Editing an antibody Fv against a clostridial acetyltransferase

The target is a GNAT family N-acetyltransferase from Clostridia: MNIRFAEIKDRELLISYDKHISKEEMRNIIQQSRIILVEDHNQFVGWLRYNLFWDHTPFINMLYILEEYRGKGFGRQVVEFWENEMRPQEASV

The starting Fv, numbered sequentially along each chain: VH: EVQLVESGGGLVKPGGSLRLSCAASGFEFIAQGMSWVRQTPEKRLEWVATIRYDGGETYFPDSVQGRFTISRDNAKNSLYLQMNSLRAEDTAVYYCARGLYVPSPTGTSSWGQGTTVTVSS VL: DIVMTQTPLSLSVTPGQPASISCKSSQSLLSENGPAYLNWYLQKPGQSPQLLIYLVSNRASGVPDRFSGSGSGTDFTLKISRVEAEDVGVYYCLQTHNNRLTFGGGTKVEIK

Backbone model:
């Protein structure tokens, strides 16, 4: 299992699954690191798309695991990855 | 329903080349890792190639490394195997297969019917 | 590469009797966060291989419960509790632990 931020190479795949997102908007979302992919053994398993409310509060817009991979813990693991990435970066004020 | 249809098999002399094709339908081809597996006349199964869902990585056993190339066209739902420098031991039925690594419990057959390659003088 | 040793090479079974097929790997097939990467296939006469068992012990859709898989690490077993005529064919194990897949040599099951 591999969990990573999407890259521009993933755009056509994501457009085929995440309907109603234009090609231009998908490119922007990927460039902003707003999509996390789940892969397993050379296969695409699912994705998580999020935004920031008020430019700082993360909010999950979409979590989708392909039907054949559901109930196997992939969804929980991608949310855990996202939570770790979204932790407040700073007590350093 | 899942369908995988192989084509391009035939009779070829040693040192020759063939290109196999696999037409896929009934599933999200762009999400699936794809493989070629061959069955020898002795009924042994041998894995011969795998390609990532996005085409980003390919894998081969030592027996075909450098002679075989795997590719995919996700717009056409098609998988290909280019076989060069063919040898008698490459004689087999070649199957197109999806999802060999972690098969889906709800999927139907993940193997095509095969196409026969015979390498003989 | 991971060598898969499958025994016996052939098995002749009286209908209704149990059968057991062994598959041994040259190294562990355990995943970091899950079961070992070991699948079982049946190829009936004149057909393509069909998935029976995936990830050691999970039956594929439509596979009768007389088929069961077990094992861990390097030693794996497929059991048929009561062999029926439709179970005739060649059984193969497959490891998918890494990107270099290897099959067992096959076990031909026949009815006495």
């Amino acid at each position: 299992m591999n969990i990573r931020f999407a890259e521009i190479k993933d755009r056509e795949l994501l457009i085929s699954y995440d309907k109603h997102i234009s090609k231009e908007e998908m490119r922007n979302i990927i460039q902003q690191s707003r999509i996390i992919l789940v892969e397993d053994h050379n296969q695409f398993v699912g994705w998580l798309r999020y935004n920031l409310f008020w430019d700082h509060t993360p909010f999950i817009n979409m979590l989708y695991i392909l039907e054949e991979y559901r109930g196997k813990g992939f969804g929980r693991q991608v949310v855990e990855f996202w939570e770790n990435e979204m932790r407040p970066q700073e007590a350093s004020v | 329903e899942v369908q995988l249809v192989e084509s391009g098999g035939g009779l070829v002399k040693p040192g020759g080349s063939l290109r196999l094709s696999c037409a896929a339908s009934g599933f999200e081809f762009i999400a699936q890792g794809m493989s070629w597996v061959r069955q020898t006349p002795e009924k042994r199964l041998e894995w011969v190639a795998t390609i990532r869902y996005d085409g980003g990585e390919t894998y081969f056993p030592d027996s075909v490394q450098g002679r075989f190339t795997i590719s995919r066209d996700n717009a056409k739902n098609s998988l290909y195997l280019q076989m060069n420098s063919l040898r008698a031991e490459d004689t087999a039925v070649y199957y197109c297969a999806r999802g060999l690594y972690v098969p889906s419990p709800t999927g139907t057959s993940s193997w095509g019917q095969g196409t026969t390659v015979t390498v003989s003088s | 590469d991971i060598v898969m040793t499958q025994t016996p090479l052939s098995l002749s079974v009286t209908p209704g009797q149990p059968a057991s097929i062994s598959c041994k790997s040259s190294q562990s097939l355990l995943s970091e966060n899950g079961p070992a990467y070991l699948n079982w296939y049946l190829q009936k006469p004149g057909q393509s291989p069909q998935l029976l068992i995936y990830l050691v012990s999970n039956r594929a859709s439509g596979v009768p419960d007389r088929f069961s898989g077990s094992g861990s690490g390097t030693d794996f077993t497929l059991k048929i509790s009561r062999v029926e005529a439709e179970d005739v064919g060649v059984y193969y194990c497959l490891q998918t632990h890494n990107n270099r897949l290897t099959f067992g040599g096959g076990t031909k099951v026949e009815i006495k």

All structures and binding effects described here are computed, and none is measured.

The first trial changes heavy-chain tyrosine 53 to threonine, light-chain asparagine 33 to phenylalanine and light-chain tyrosine 54 to glutamine, for a large predicted loss. Heavy-chain Tyr53, in CDR-H2, lies against target Leu13, Glu39, Gln43 and Phe44, hydrogen bonds to Glu39 and pairs its backbone with Asn42. Threonine is probably too short to replace it, though the variant has no reliable pose to show this.

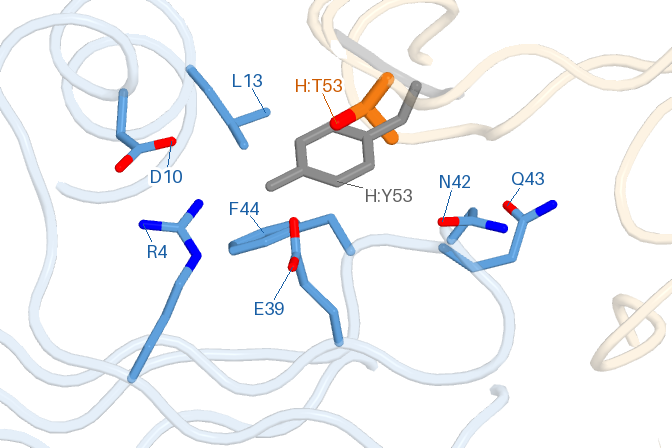
Heavy-chain tyrosine 53 to threonine near target Leu13, Glu39 and Phe44, with the old side chain gray, the new orange and target residues blue. These views use one predicted model apiece and draw its polar contacts as dashes; the text goes by what most predictions agree on, which may be fewer bonds.

Changing heavy-chain alanine 31 to glutamine, tyrosine 53 to phenylalanine and valine 102 to isoleucine is predicted to weaken binding greatly. In the parent sequence, the best design so far, Ala31 sits against target Tyr17 and Phe44, and Val102 against His41. No pose is trustworthy, so crowding and loss of the tyrosine hydroxyl both remain possible causes.

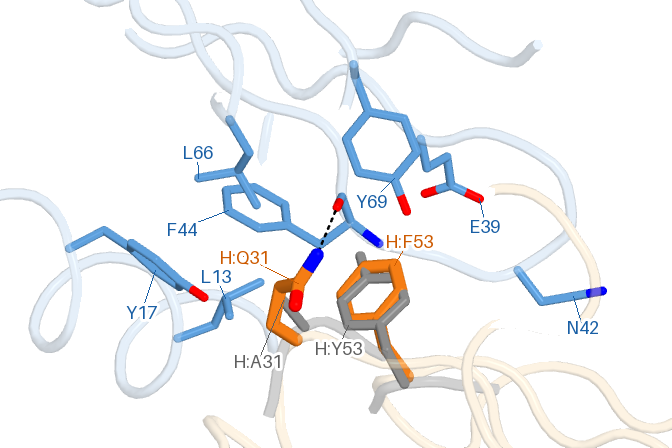
Heavy-chain tyrosine 53 to phenylalanine and alanine 31 to glutamine, with target Tyr17, Glu39 and Phe44.

Heavy-chain aspartate 54 to tryptophan, with light-chain threonine 96 to glutamine, is computed to be strongly unfavorable. Asp54 lies near the like-charged target Asp10, and Thr96 only grazes His41. Tryptophan removes that repulsion but may be too bulky; the model cannot place this variant with confidence.

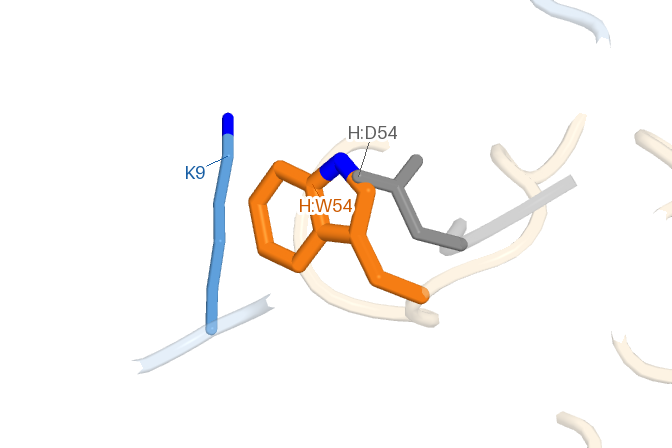
Heavy-chain aspartate 54 to tryptophan beside target Lys9.

Heavy-chain isoleucine 30 to lysine and glutamine 32 to glutamate, with light-chain tyrosine 37 to aspartate, leave predicted binding about unchanged. Lys30 reaches beyond target Leu13 to Ser16 and Tyr17. However, Glu32 brings negative charge near target Glu68, Asp37 gives up most of the contact with His41, and heavy-chain Ser104 leaves Glu68. These effects may cancel.

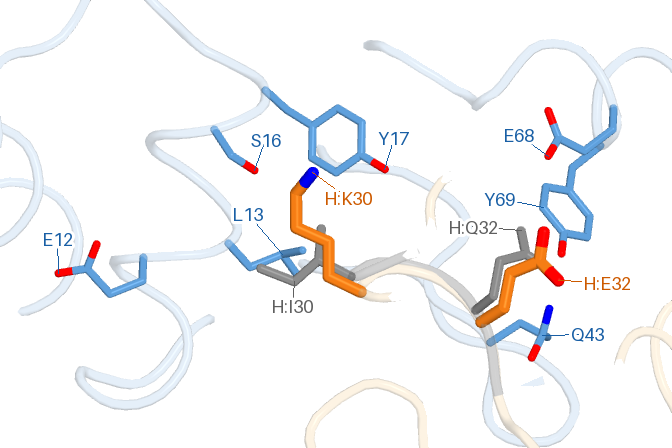
Heavy-chain isoleucine 30 to lysine and glutamine 32 to glutamate, with target Leu13, Tyr17 and Glu68.

A large predicted loss follows heavy-chain proline 103 to lysine with light-chain tyrosine 37 to valine. Pro103, in CDR-H3, brushes target Lys72, which a lysine could repel, and valine lacks the ring that meets target His41. The variant's position is too uncertain to confirm either idea.

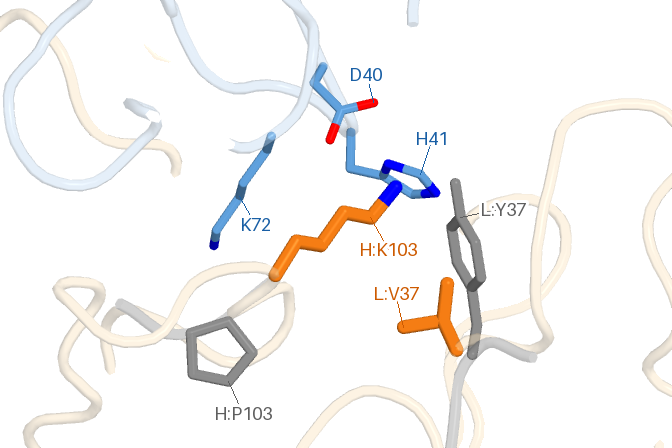
Heavy-chain proline 103 to lysine and light-chain tyrosine 37 to valine, laid onto the earlier pose near target His41 and Lys72.

With heavy-chain isoleucine 30 to phenylalanine, serine 104 to threonine and threonine 106 to glutamate, the Fv is a much poorer predicted binder. Ile30 rests on target Leu13 and Ser104 on Glu68, while Thr106 has no steady partner. No dependable pose emerges, but added bulk or another acid near the target's Glu67 and Glu68 could be responsible.

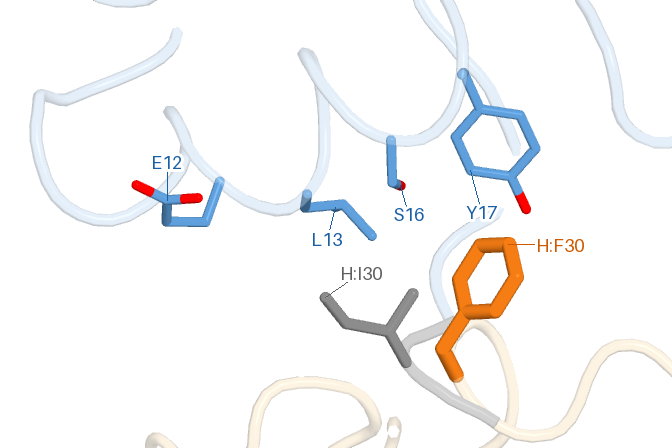
Heavy-chain isoleucine 30 to phenylalanine, with target Glu12, Leu13, Ser16 and Tyr17.

Changing heavy-chain tyrosines 53 and 59 to histidine is predicted to be harmful. Tyr59 only skims target Asn42, so suspicion falls on position 53, where the smaller ring may not span target Leu13, Glu39 and Phe44. The pose is again unresolved.

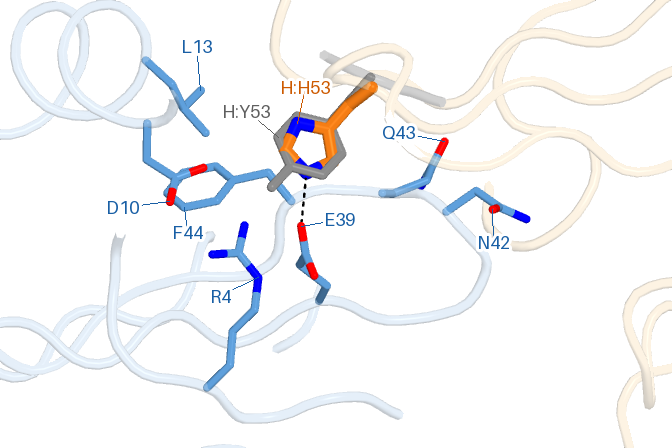
Heavy-chain tyrosine 53 to histidine among target Leu13, Glu39 and Phe44.

Heavy-chain tyrosine 53 to leucine and tyrosine 101 to phenylalanine are predicted to weaken binding sharply. Phenylalanine keeps a ring that could meet target His41, whereas leucine offers neither a ring for Phe44 nor a hydroxyl for Glu39. Leucine is thus the likelier cause, although no credible pose is available.

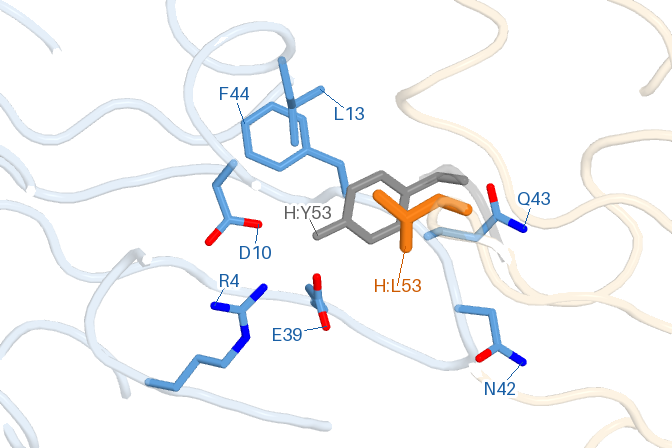
Heavy-chain tyrosine 53 to leucine among target Leu13, Glu39 and Phe44.

Heavy-chain arginine 52 to lysine with proline 105 to lysine gives a predicted gain. Lys52 keeps the salt bridge to target Glu39 and the contact with Asn42, and is clear of Lys9, though still near Arg4. Heavy-chain Tyr53 gains a hydrogen bond and Asp54 a salt bridge to that arginine, while Lys105 settles against target Glu68. Better charge matching at either site may explain the result, and both edits enter the parent sequence.

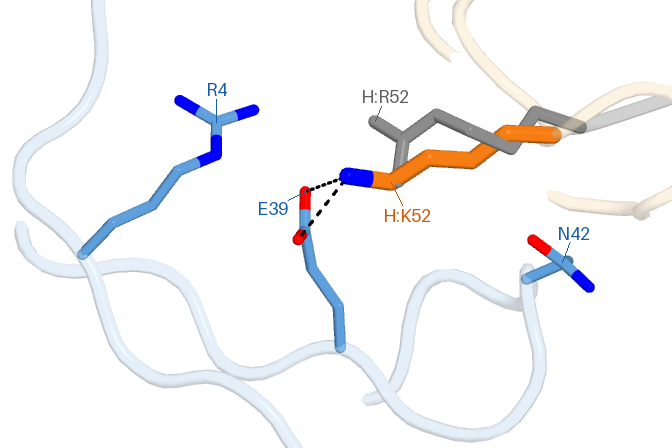
Heavy-chain arginine 52 to lysine, with target Arg4, Glu39 and Asn42.

Heavy-chain aspartate 54 to glutamine with light-chain tyrosine 37 to histidine is predicted to be harmless, without helping. Asp54 now bridges to target Arg4 and Lys9 but sits near the acidic Asp10 and Glu39. Glutamine exchanges this mixture for a hydrogen bond to Asp10 and contact with Leu13, apparently an even trade. Light-chain His37 scarcely reaches target His41. The parent sequence stays.

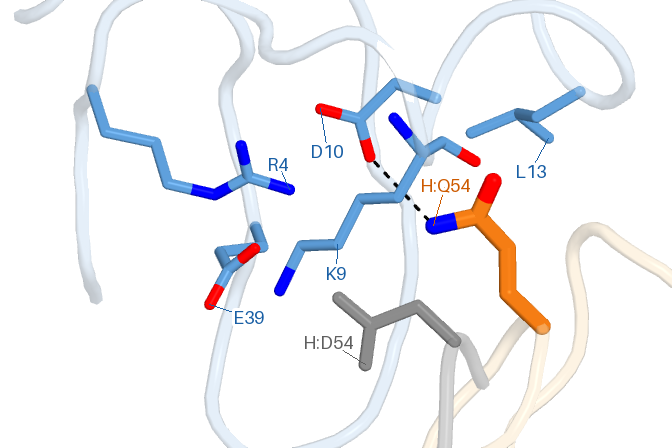
Heavy-chain aspartate 54 to glutamine, with target Arg4, Lys9, Asp10 and Leu13.

Changing heavy-chain tyrosine 53 to proline and proline 103 to alanine is computed to be highly unfavorable. Pro103 has no stable contact in this parent sequence, whereas Tyr53 hydrogen bonds to target Arg4, Glu39 and the Asn42 backbone. Proline lacks both the hydroxyl and the backbone amide hydrogen, a plausible reason why no firm pose is found.

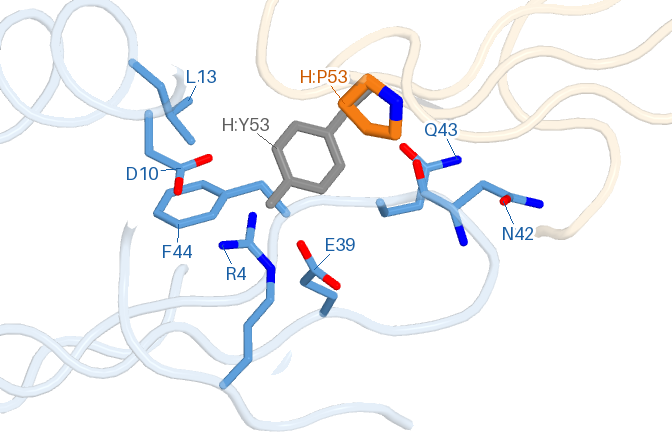
Heavy-chain tyrosine 53 to proline, laid onto the earlier pose near target Arg4, Glu39 and Asn42.

Heavy-chain tyrosine 53 to glutamate and threonine 106 to proline bring a large predicted loss. Glutamate would put an acid beside target Glu39 and remove the ring from Leu13 and Phe44. Thr106 has no lasting contact, though proline could reshape its loop. The variant's placement remains uncertain.

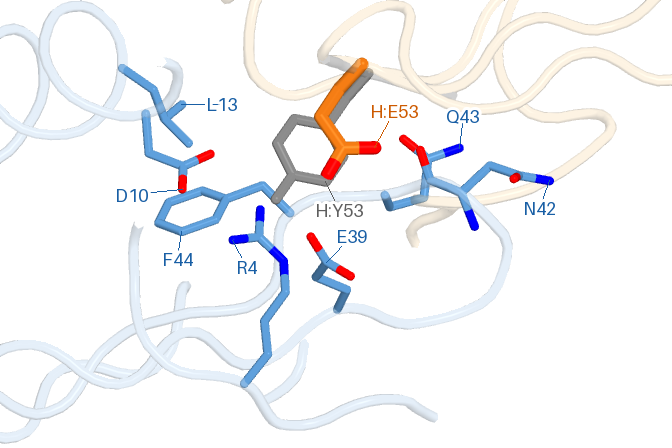
Heavy-chain glutamate in place of tyrosine 53, laid onto the earlier pose near target Leu13, Glu39 and Phe44.

Heavy-chain aspartate 54 to isoleucine with tyrosine 59 to phenylalanine is computed to be neutral. Ile54 lies against target Asp10 and Leu13, and Phe59 meets Asn42 more fully than tyrosine does. As with glutamine, new packing and relief from repulsion seem to offset the lost salt bridges.

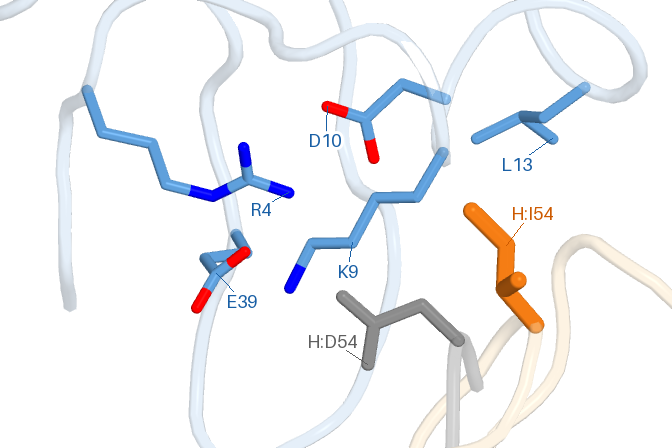
Heavy-chain aspartate 54 to isoleucine, with target Arg4, Lys9, Asp10 and Leu13.

Returning heavy-chain lysine 52 to arginine, with light-chain tyrosine 37 to proline, is predicted to weaken binding. Arg52 keeps the bridge to target Glu39 but again approaches Lys9. Pro37 loses target His41, and heavy-chain Lys105 leaves Glu68. The result fits a preference for lysine at 52 without isolating it.

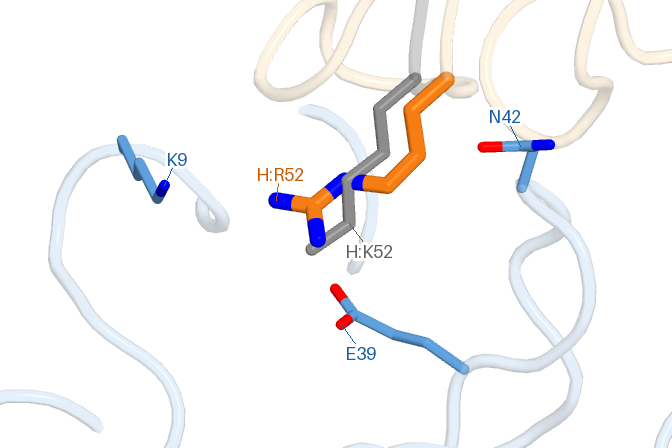
Heavy-chain lysine 52 to arginine, with target Lys9, Glu39 and Asn42.

Heavy-chain glycine 33 to aspartate and tyrosine 101 to histidine make a poorer predicted binder. Gly33, in CDR-H1, hydrogen bonds through its backbone to target Asn42 and Gln43, which Asp33 hardly contacts. His101 meets target Gln43 instead of His41. The whole Fv shifts, and heavy-chain Glu28, Ile30 and Ala31 lose their packing on the helix bearing target Leu13 and Tyr17, which new CDR-H2 contacts apparently cannot repay.

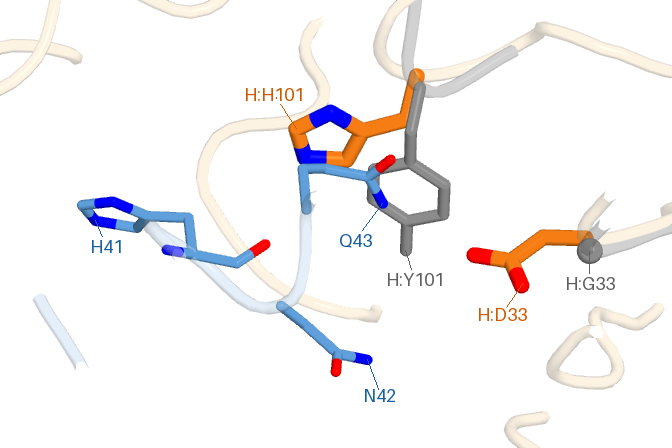
Heavy-chain tyrosine 101 to histidine and glycine 33 to aspartate near target His41, Asn42 and Gln43, with the old binder laid onto the new pose.

Heavy-chain glycine 33 to serine, tyrosine 59 to histidine and proline 103 to alanine are predicted to strengthen binding greatly. Ser33 fits against target Asn42 and Gln43 in place of glycine's backbone bonds, and His59 remains peripheral. Ala103 contacts target Glu68, Tyr69 and Lys72, with backbone hydrogen bonds to Glu68 and Lys72. Heavy-chain Ser104 and Thr106 bond to the target's Glu68 backbone, although Lys105 loses its contact. Removing proline may free CDR-H3 to follow this surface, but the edits are not separated, and all three are kept.

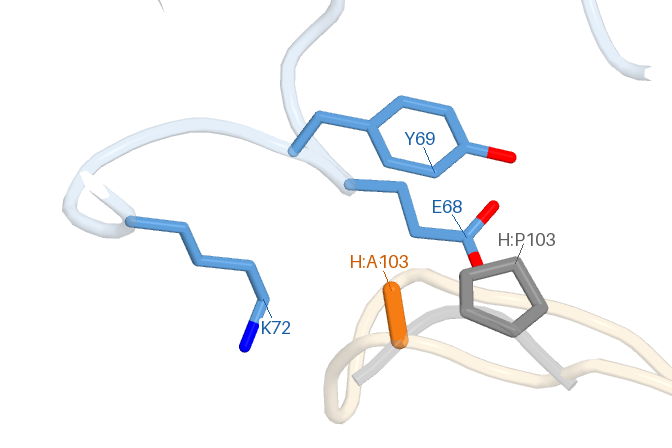
Heavy-chain proline 103 to alanine, with target Glu68, Tyr69 and Lys72.

This variant is the best overall, a far better predicted binder than the start, with a moderately confident interface: VH: EVQLVESGGGLVKPGGSLRLSCAASGFEFIAQSMSWVRQTPEKRLEWVATIKYDGGETHFPDSVQGRFTISRDNAKNSLYLQMNSLRAEDTAVYYCARGLYVASKTGTSSWGQGTTVTVSS VL: DIVMTQTPLSLSVTPGQPASISCKSSQSLLSENGPAYLNWYLQKPGQSPQLLIYLVSNRASGVPDRFSGSGSGTDFTLKISRVEAEDVGVYYCLQTHNNRLTFGGGTKVEIK

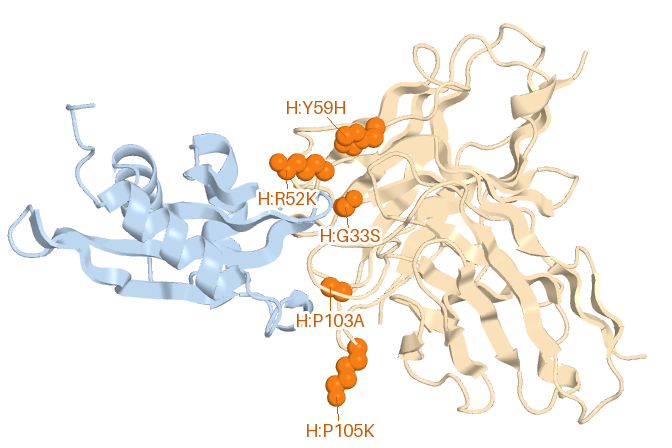
The final complex, with the target pale blue, the binder pale orange and side chains that differ from the start as orange spheres.

The predictions favor a binder centered on target residues 39 to 44. Heavy-chain position 53 appears to need tyrosine, with its ring against target Leu13 and Phe44 and its hydroxyl available to Arg4 and Glu39; every replacement accompanies a predicted loss, though always alongside other edits. On the heavy chain, the best design also uses lysine at 52 for target Glu39, small uncharged residues at 31 and 33, isoleucine at 30 for the helix, and tyrosine at 101 for His41. Alanine at 103, followed by small hydroxyl residues at 104 and 106, suits the target surface from Glu67 to Lys72.

Heavy-chain position 54 accepts aspartate, glutamine or isoleucine, and light-chain Tyr37 can give way to aspartate or histidine in the combinations tried. The predictions argue, more tentatively, against large aromatics at heavy-chain 30 and 54, acids at 33 and 106, and a positive charge at 103 facing target Lys72.